# Side chains along the strand interface of an arylesterase minibinder

An exposed β-strand flanked by greasy helices poses two chemical problems at once: its backbone needs hydrogen-bond partners, and the nonpolar side chains around it need shelter from water. That was the task facing a 66-residue minibinder against an arylesterase from the Terrabacteria group, possibly just one domain of the enzyme. All structures and binding effects here were computed from predicted interfaces, and none was measured.

Target sequence: MLNGFGNIFFFQHITAPFSHWFLNLGLKAAGWATAAVANTWLREELFSDLKAIDVPTLILHGIHDRVVPFQLGEVQGQSIMNSRLIPFEYSGHGLFYDEKDKFNEELTKFVEE

Starting binder: DDEFEFPLPDALFSEDSEVFVLSFPSKLIIAFRKKGKPLLVLIPFPPNTIIEFDEKKKRIIIRLRQ

Predicted structure:
Amino acid sequence: MLNGFGNIFFFQHITAPFSHWFLNLGLKAAGWATAAVANTWLREELFSDLKAIDVPTLILHGIHDRVVPFQLGEVQGQSIMNSRLIPFEYSGHGLFYDEKDKFNEELTKFVEE
Amino acid sequence: DDEFEFPLPDALFSEDSEVFVLSFPSKLIIAFRKKGKPLLVLIPFPPNTIIEFDEKKKRIIIRLRQ
């Protein structure tokens, strides 16, 4: 089971309509930030290089997640240089509902830092 | 159909910020730019979900199955 979830980490589906939608959004957003994010994640699909992410990154993950193991969040936190992993101790998969107040608080704090 | 919705905090949608939601088979990414500063939030999602972002209502909608 854990090996199957490792394979999911590298499985991505990006279609041409999605790419056009994303580029159009970036053009509206005046988007060096949008283009940088898109280029990072498109390139990560090909190479799985979390070390290339050099922007501040917040990682939220429920400790009891039985669908996507918490260890994936730990790998992300160890691989992304400027990142912070926030474990959700009372949450499984749906951390945005299991601990919605903490979820909203952490997002707000991160944006305002 | 099981459908879950949750709002994103209003702080993400100030005049000086832009919010983008990207979904991949196993994760949800919230990317935003605040005062020219790009930020990322990574949230794990199951492989059998469909994720929609209603920008005007500031909500993420998650549908399970298919």

In the starting model, binder L40 and L42 on strand 4 hydrogen-bonded through their backbones to target P56, L58 and L60. The binder's N-terminal segment lay across target F96, F103, L107 and V111. Each mutant was built on the incumbent, the best design so far, and compared with it. All mutations are in the binder.

## Strand 4 and its neighbours

R33D was flagged as probably far looser than the incumbent. R33, on strand 3, had no steady target contact, yet with aspartate the binder could not be placed confidently. The contacts do not explain this. Aspartate is negatively charged and a poor strand former, and either property may have mattered.

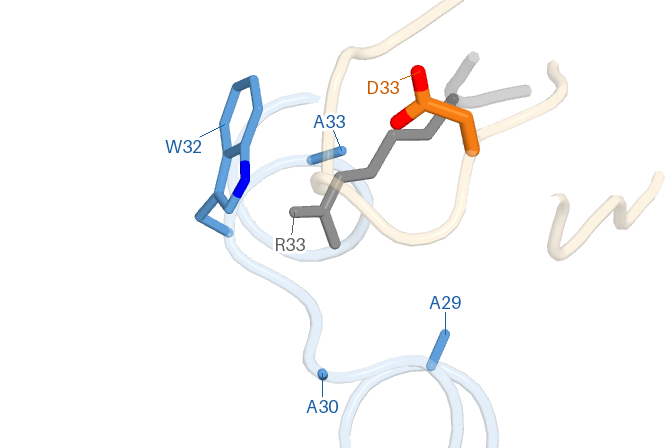
R33D laid onto the earlier pose near target A29, A30, W32 and A33, with the old side chain gray, the new one orange and target residues blue. Throughout, dashed lines are the polar contacts of just the one model drawn; the discussion ignores those that don't recur across predictions.

Checked in silico, L12F+F32M looked like a wash. In the loop after strand 1, the larger F12 kept leucine's contact with target V111 and added L107. On strand 3, M32 still met target V111 but gave up the ring's contact with F110. Gains and losses may have cancelled as the pose shifted.

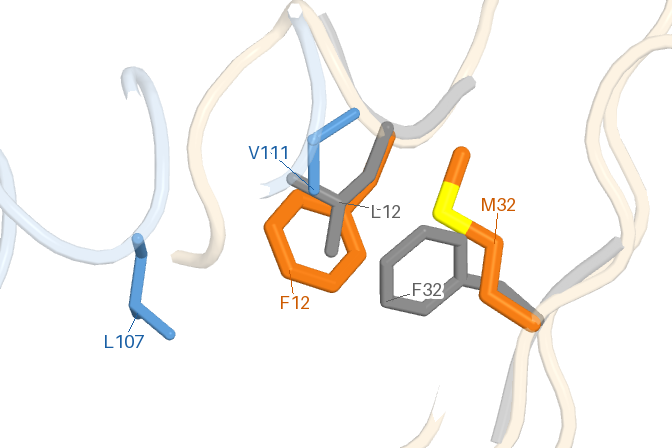
L12F+F32M with target L107 and V111, the old binder laid onto the new pose.

The L42V variant was predicted to bring no gain and no loss. Shortening this strand 4 side chain removed its packing against target W41 and T57, while the backbone bonds to L58 and L60 survived. Here the strand pairing seemed to matter more than side-chain reach.

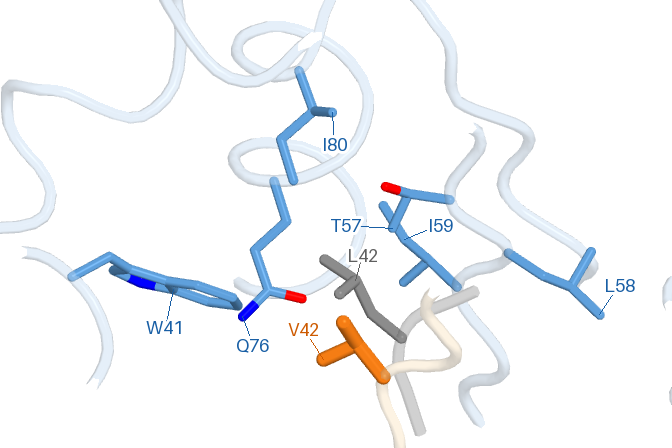
L42V with target W41, T57, L58 and I59.

After L8E+P38V, the modelled binder held the target far more loosely than the incumbent did. Loop residue L8 had grazed target L107, and P38 on strand 4 had rested on target V55; the mutant had no reliable pose. A carboxylate beside a nonpolar helix face is a plausible culprit, but neither mutation was isolated.

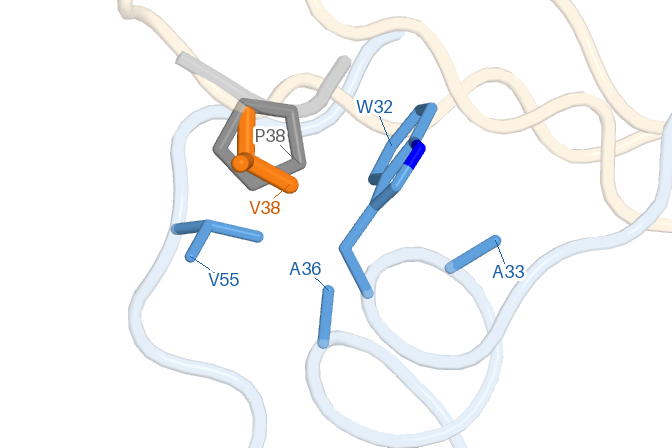
P38V with target W32, A33, A36 and V55.

E5P+L40Y was annotated as making no difference to predicted binding. Position 5 on strand 1 had no steady contact in either form. On strand 4, Y40 preserved leucine's backbone bonds and its packing on target V55 and T57, and also reached I53. There appeared to be room for a ring, without a net benefit. The starting design remained the incumbent.

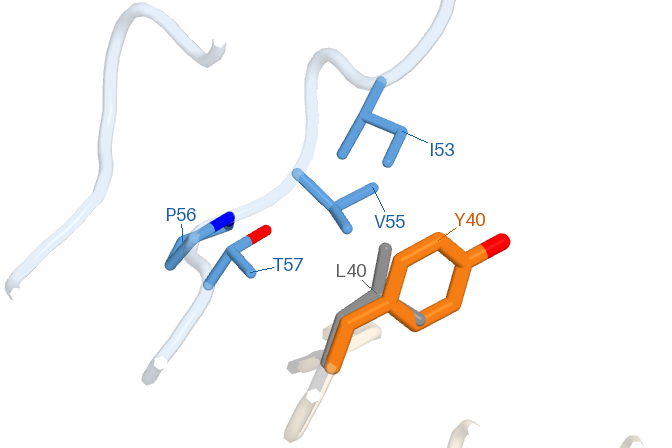
L40Y with target I53, V55, P56 and T57, the old binder laid onto the new pose.

## Strands 2 and 3 and the surrounding surface

F32Y+R33Q came out as probably tighter than the incumbent. On strand 3, Y32 kept target V111 but lost F110, and Q33 brushed target A29. The pose shifted, bringing binder F4 onto target F96, L8 onto F103 and L39 onto V111. This wider nonpolar packing may explain the gain, though neither mutation can take sole credit. Since glutamine was accepted, the trouble with R33D probably lay in aspartate itself rather than the missing arginine. Both mutations were carried forward.

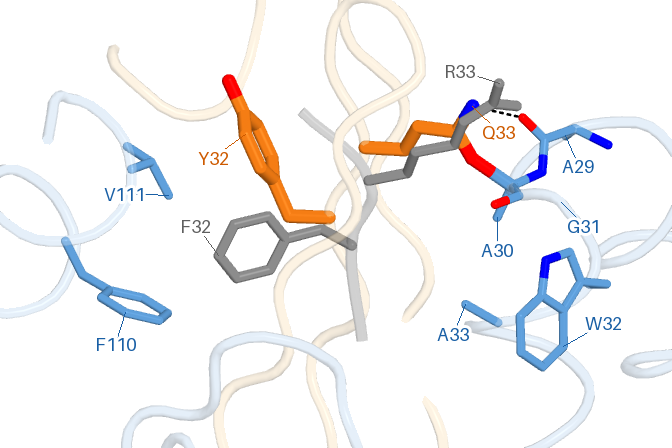
F32Y+R33Q with target A29, W32, F110 and V111.

F24I looked neutral in silico. The strand 2 phenylalanine had lain against target W41 and L42, and the smaller isoleucine found no steady partner. Binder L40 picked up target I53 in the shifted pose. The ring's contacts were apparently dispensable.

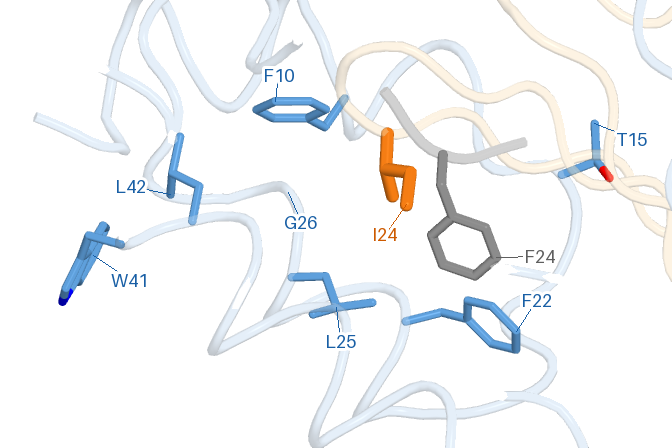
F24I with target F22, L25, W41 and L42.

The S26A+L39R variant was computed to bind no better and no worse. Position 26, in the loop before strand 3, barely reached the target either way. On strand 4, R39 lost target V111 but still lay along P56 and F110, and it hydrogen-bonded to the F110 backbone. Arginine's long aliphatic stem can partly stand in for leucine. Binder L8 meanwhile left target F103, perhaps offsetting the new bond.

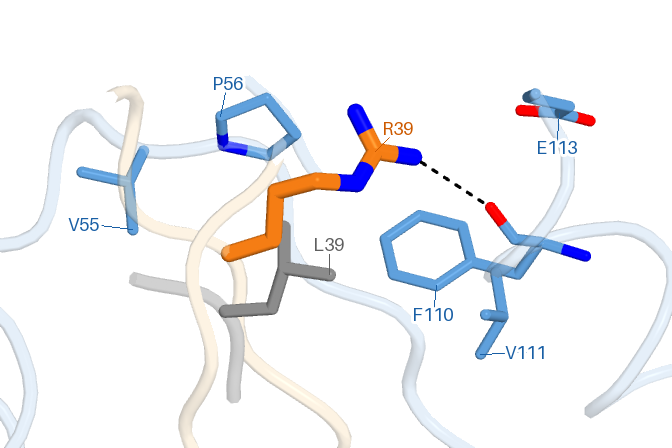
L39R with target P56, F110, V111 and E113.

After F20Y+I62L, the predicted grip was about as tight as the incumbent's. Adding a hydroxyl at position 20 on strand 2 coincided with losing its contact with target L25. On strand 6, leucine met target F96 just as isoleucine had, as might be expected of so similar a side chain.

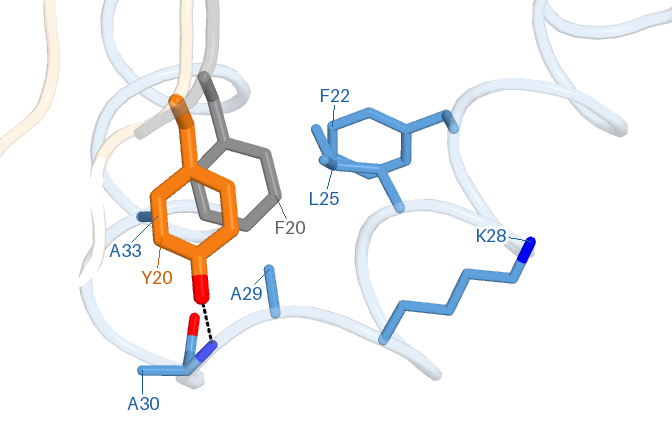
F20Y with target F22, L25, K28 and A29.

P25G+S26A was annotated as improving predicted binding. Both residues sit in the loop between strands 2 and 3. P25 had packed against target F11 and S26 had skimmed V68, but neither replacement made a steady contact. Instead, binder K27 gained target Q76 and binder P47 gained target F10. Glycine may have freed the loop to settle its neighbours better. S26A had been neutral alongside L39R, which points toward P25G without isolating it. The pair joined the incumbent.

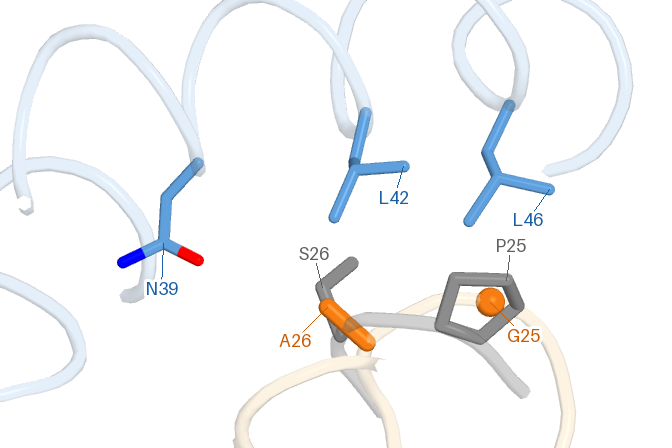
P25G+S26A with target N39, L42 and L46, the old binder laid onto the new pose.

P47M+L64I was judged probably indistinguishable from the incumbent. Methionine in the loop after strand 4 lost proline's contact with target F10, and isoleucine on strand 6 lost a faint touch on target I8. Neither contact seemed to bear much load.

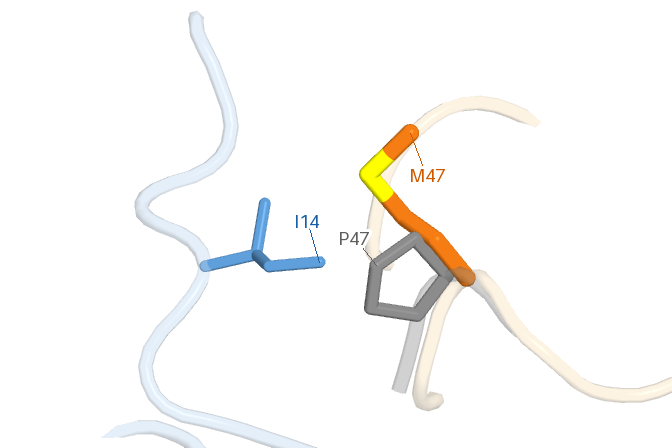
P47M with target I14, the old binder laid onto the new pose.

Checked in silico, K27T looked like an upgrade. On strand 3, lysine had only leaned against target Q76, whereas threonine hydrogen-bonded to it. As the pose shifted, binder A26 gained target V68 and binder L42 gained Q76, while binder I62 left target F96. A short, strand-favoring residue with a hydroxyl plausibly suited the glutamine amide better than a long, flexible cation. This single mutation was carried forward.

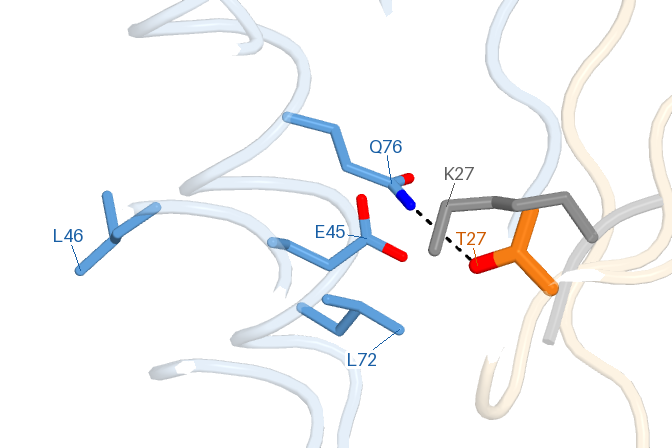
K27T with target E45, L46, L72 and Q76.

## The N-terminal segment and the sheet margins

The F6M variant showed neither gain nor loss in predicted binding. Methionine on strand 1 covered target F96 and F103 as phenylalanine had, while contacts around binder residues 42 to 46 were reshuffled. Nonpolar bulk seemed sufficient here, even without a ring.

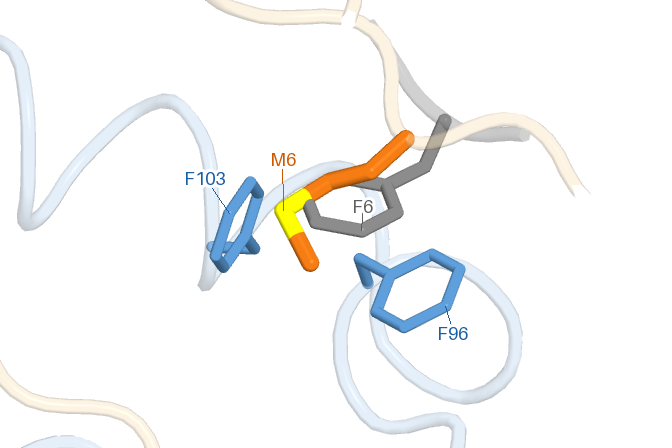
F6M with target F96 and F103, the old binder laid onto the new pose.

After S23A, the binder was expected to hold on about as tightly as the incumbent. Neither side chain at this strand 2 position engaged the target steadily, so the hydroxyl had no evident interface role. Neighbouring F24 gained target L46 without changing the verdict.

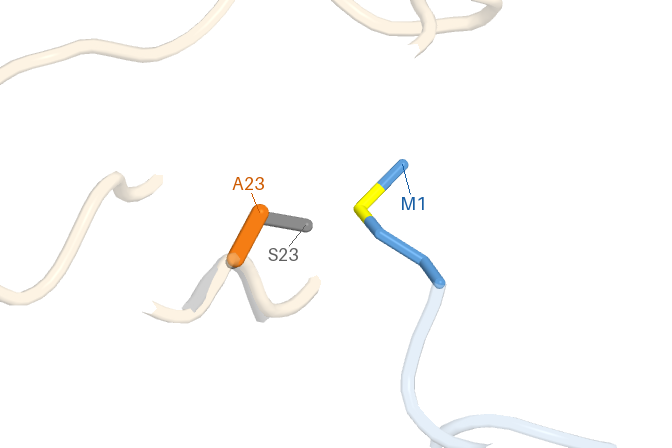
S23A with target M1, the old binder laid onto the new pose.

P38K+L39R was annotated as leaving predicted binding unchanged. At the start of strand 4, K38 only grazed target V55, where proline had packed. R39 kept target F110, lost P56 and V111, and hydrogen-bonded to the E113 backbone. Binder E5 also formed a backbone bond to target Y97. Polar contacts seem to have replaced nonpolar ones at roughly equal value.

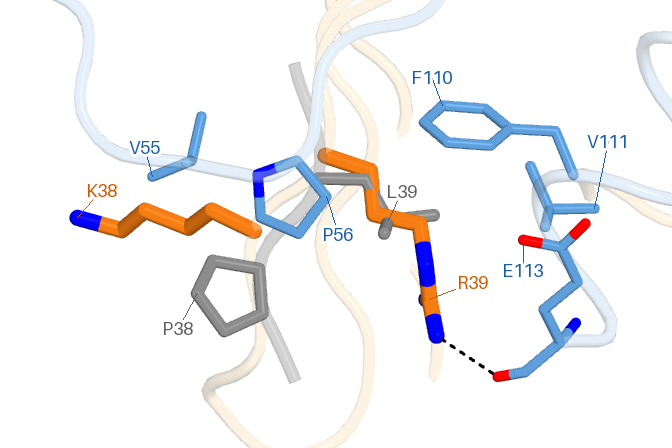
P38K+L39R with target V55, P56, F110, V111 and E113.

P38K alone was flagged as probably level with the incumbent. In a shifted pose, the lysine lay against target W32 instead of V55, and binder K37 bonded to the target V111 backbone. Proline was therefore not required, which casts more suspicion on L8E in the earlier pair, although valine at 38 was never tested alone.

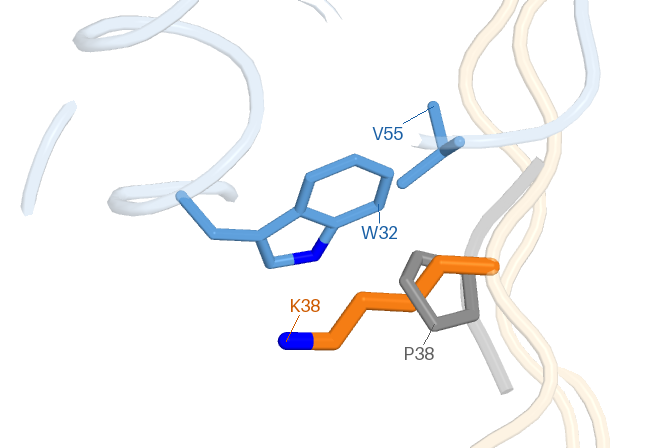
P38K with target W32 and V55, the old binder laid onto the new pose.

F4Y+L39R looked like a wash in silico. On strand 1, Y4 reached target F96, while F4 by then had no steady contact. R39 gave up target V111 but bonded to the F110 backbone and formed a salt bridge with E113. Binder L8 again left target F103. Exposed salt bridges compete with water, which may be why this one brought no net gain.

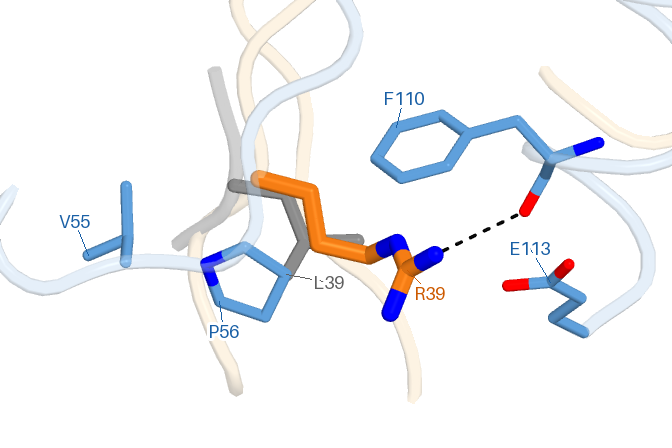
L39R with target V55, P56, F110 and E113, the old binder laid onto the new pose.

The P9L variant was predicted to bind far worse and was dropped. In the loop after strand 1, proline had nestled against target N104 and L107; leucine barely reached L107. Binder A11 lost target T108, while L8 moved onto N104. Other mutants had lost the N104 contact harmlessly, so the likelier cause is that proline's compact, rigid ring shaped the loop and seated it on L107.

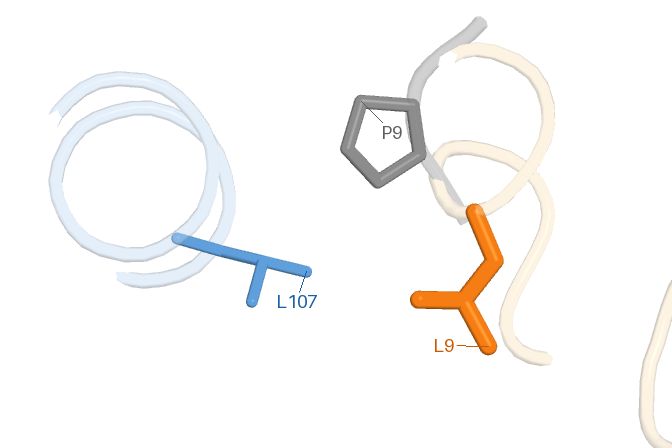
P9L with target L107, the old binder laid onto the new pose.

## The assembled interface

The best design combined P25G, S26A, K27T, F32Y and R33Q. It was predicted to bind far better than the start, with a confidently modelled interface.

Final binder: DDEFEFPLPDALFSEDSEVFVLSFGATLIIAYQKKGKPLLVLIPFPPNTIIEFDEKKKRIIIRLRQ

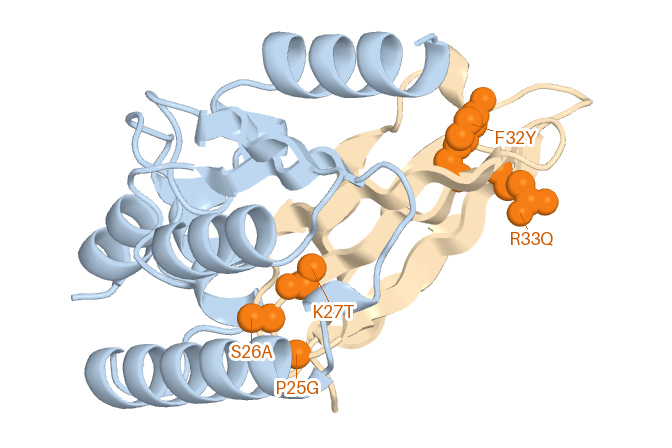
The final complex, with the target pale blue, the binder pale orange and side chains that differ from the start shown as orange spheres.

## What this target wants

The predictions favor a binder strand paired with target P56, L58 and L60 through the backbones of positions 40 and 42. Leucine or tyrosine served at 40, and leucine or valine at 42. Binder V41, I43 and P44 supplied nonpolar cover for target L58, L60, F103 and V68, but were never varied.

Against the target surface from F96 to V111, the models favor proline at binder position 9, phenylalanine or methionine at 6, and nonpolar residues at 8 and 12. Near target Q76, they favor threonine at 27 as a hydrogen-bond partner, preceded by the small G25 and A26. Y32 and Q33 were favored as a pair.

The changes to avoid, on these predictions, are leucine at 9, aspartate at 33 and the L8E+P38V combination. Lysine at 38 and arginine at 39 were tolerated, but no mutant carrying either improved predicted binding, even with added polar contacts.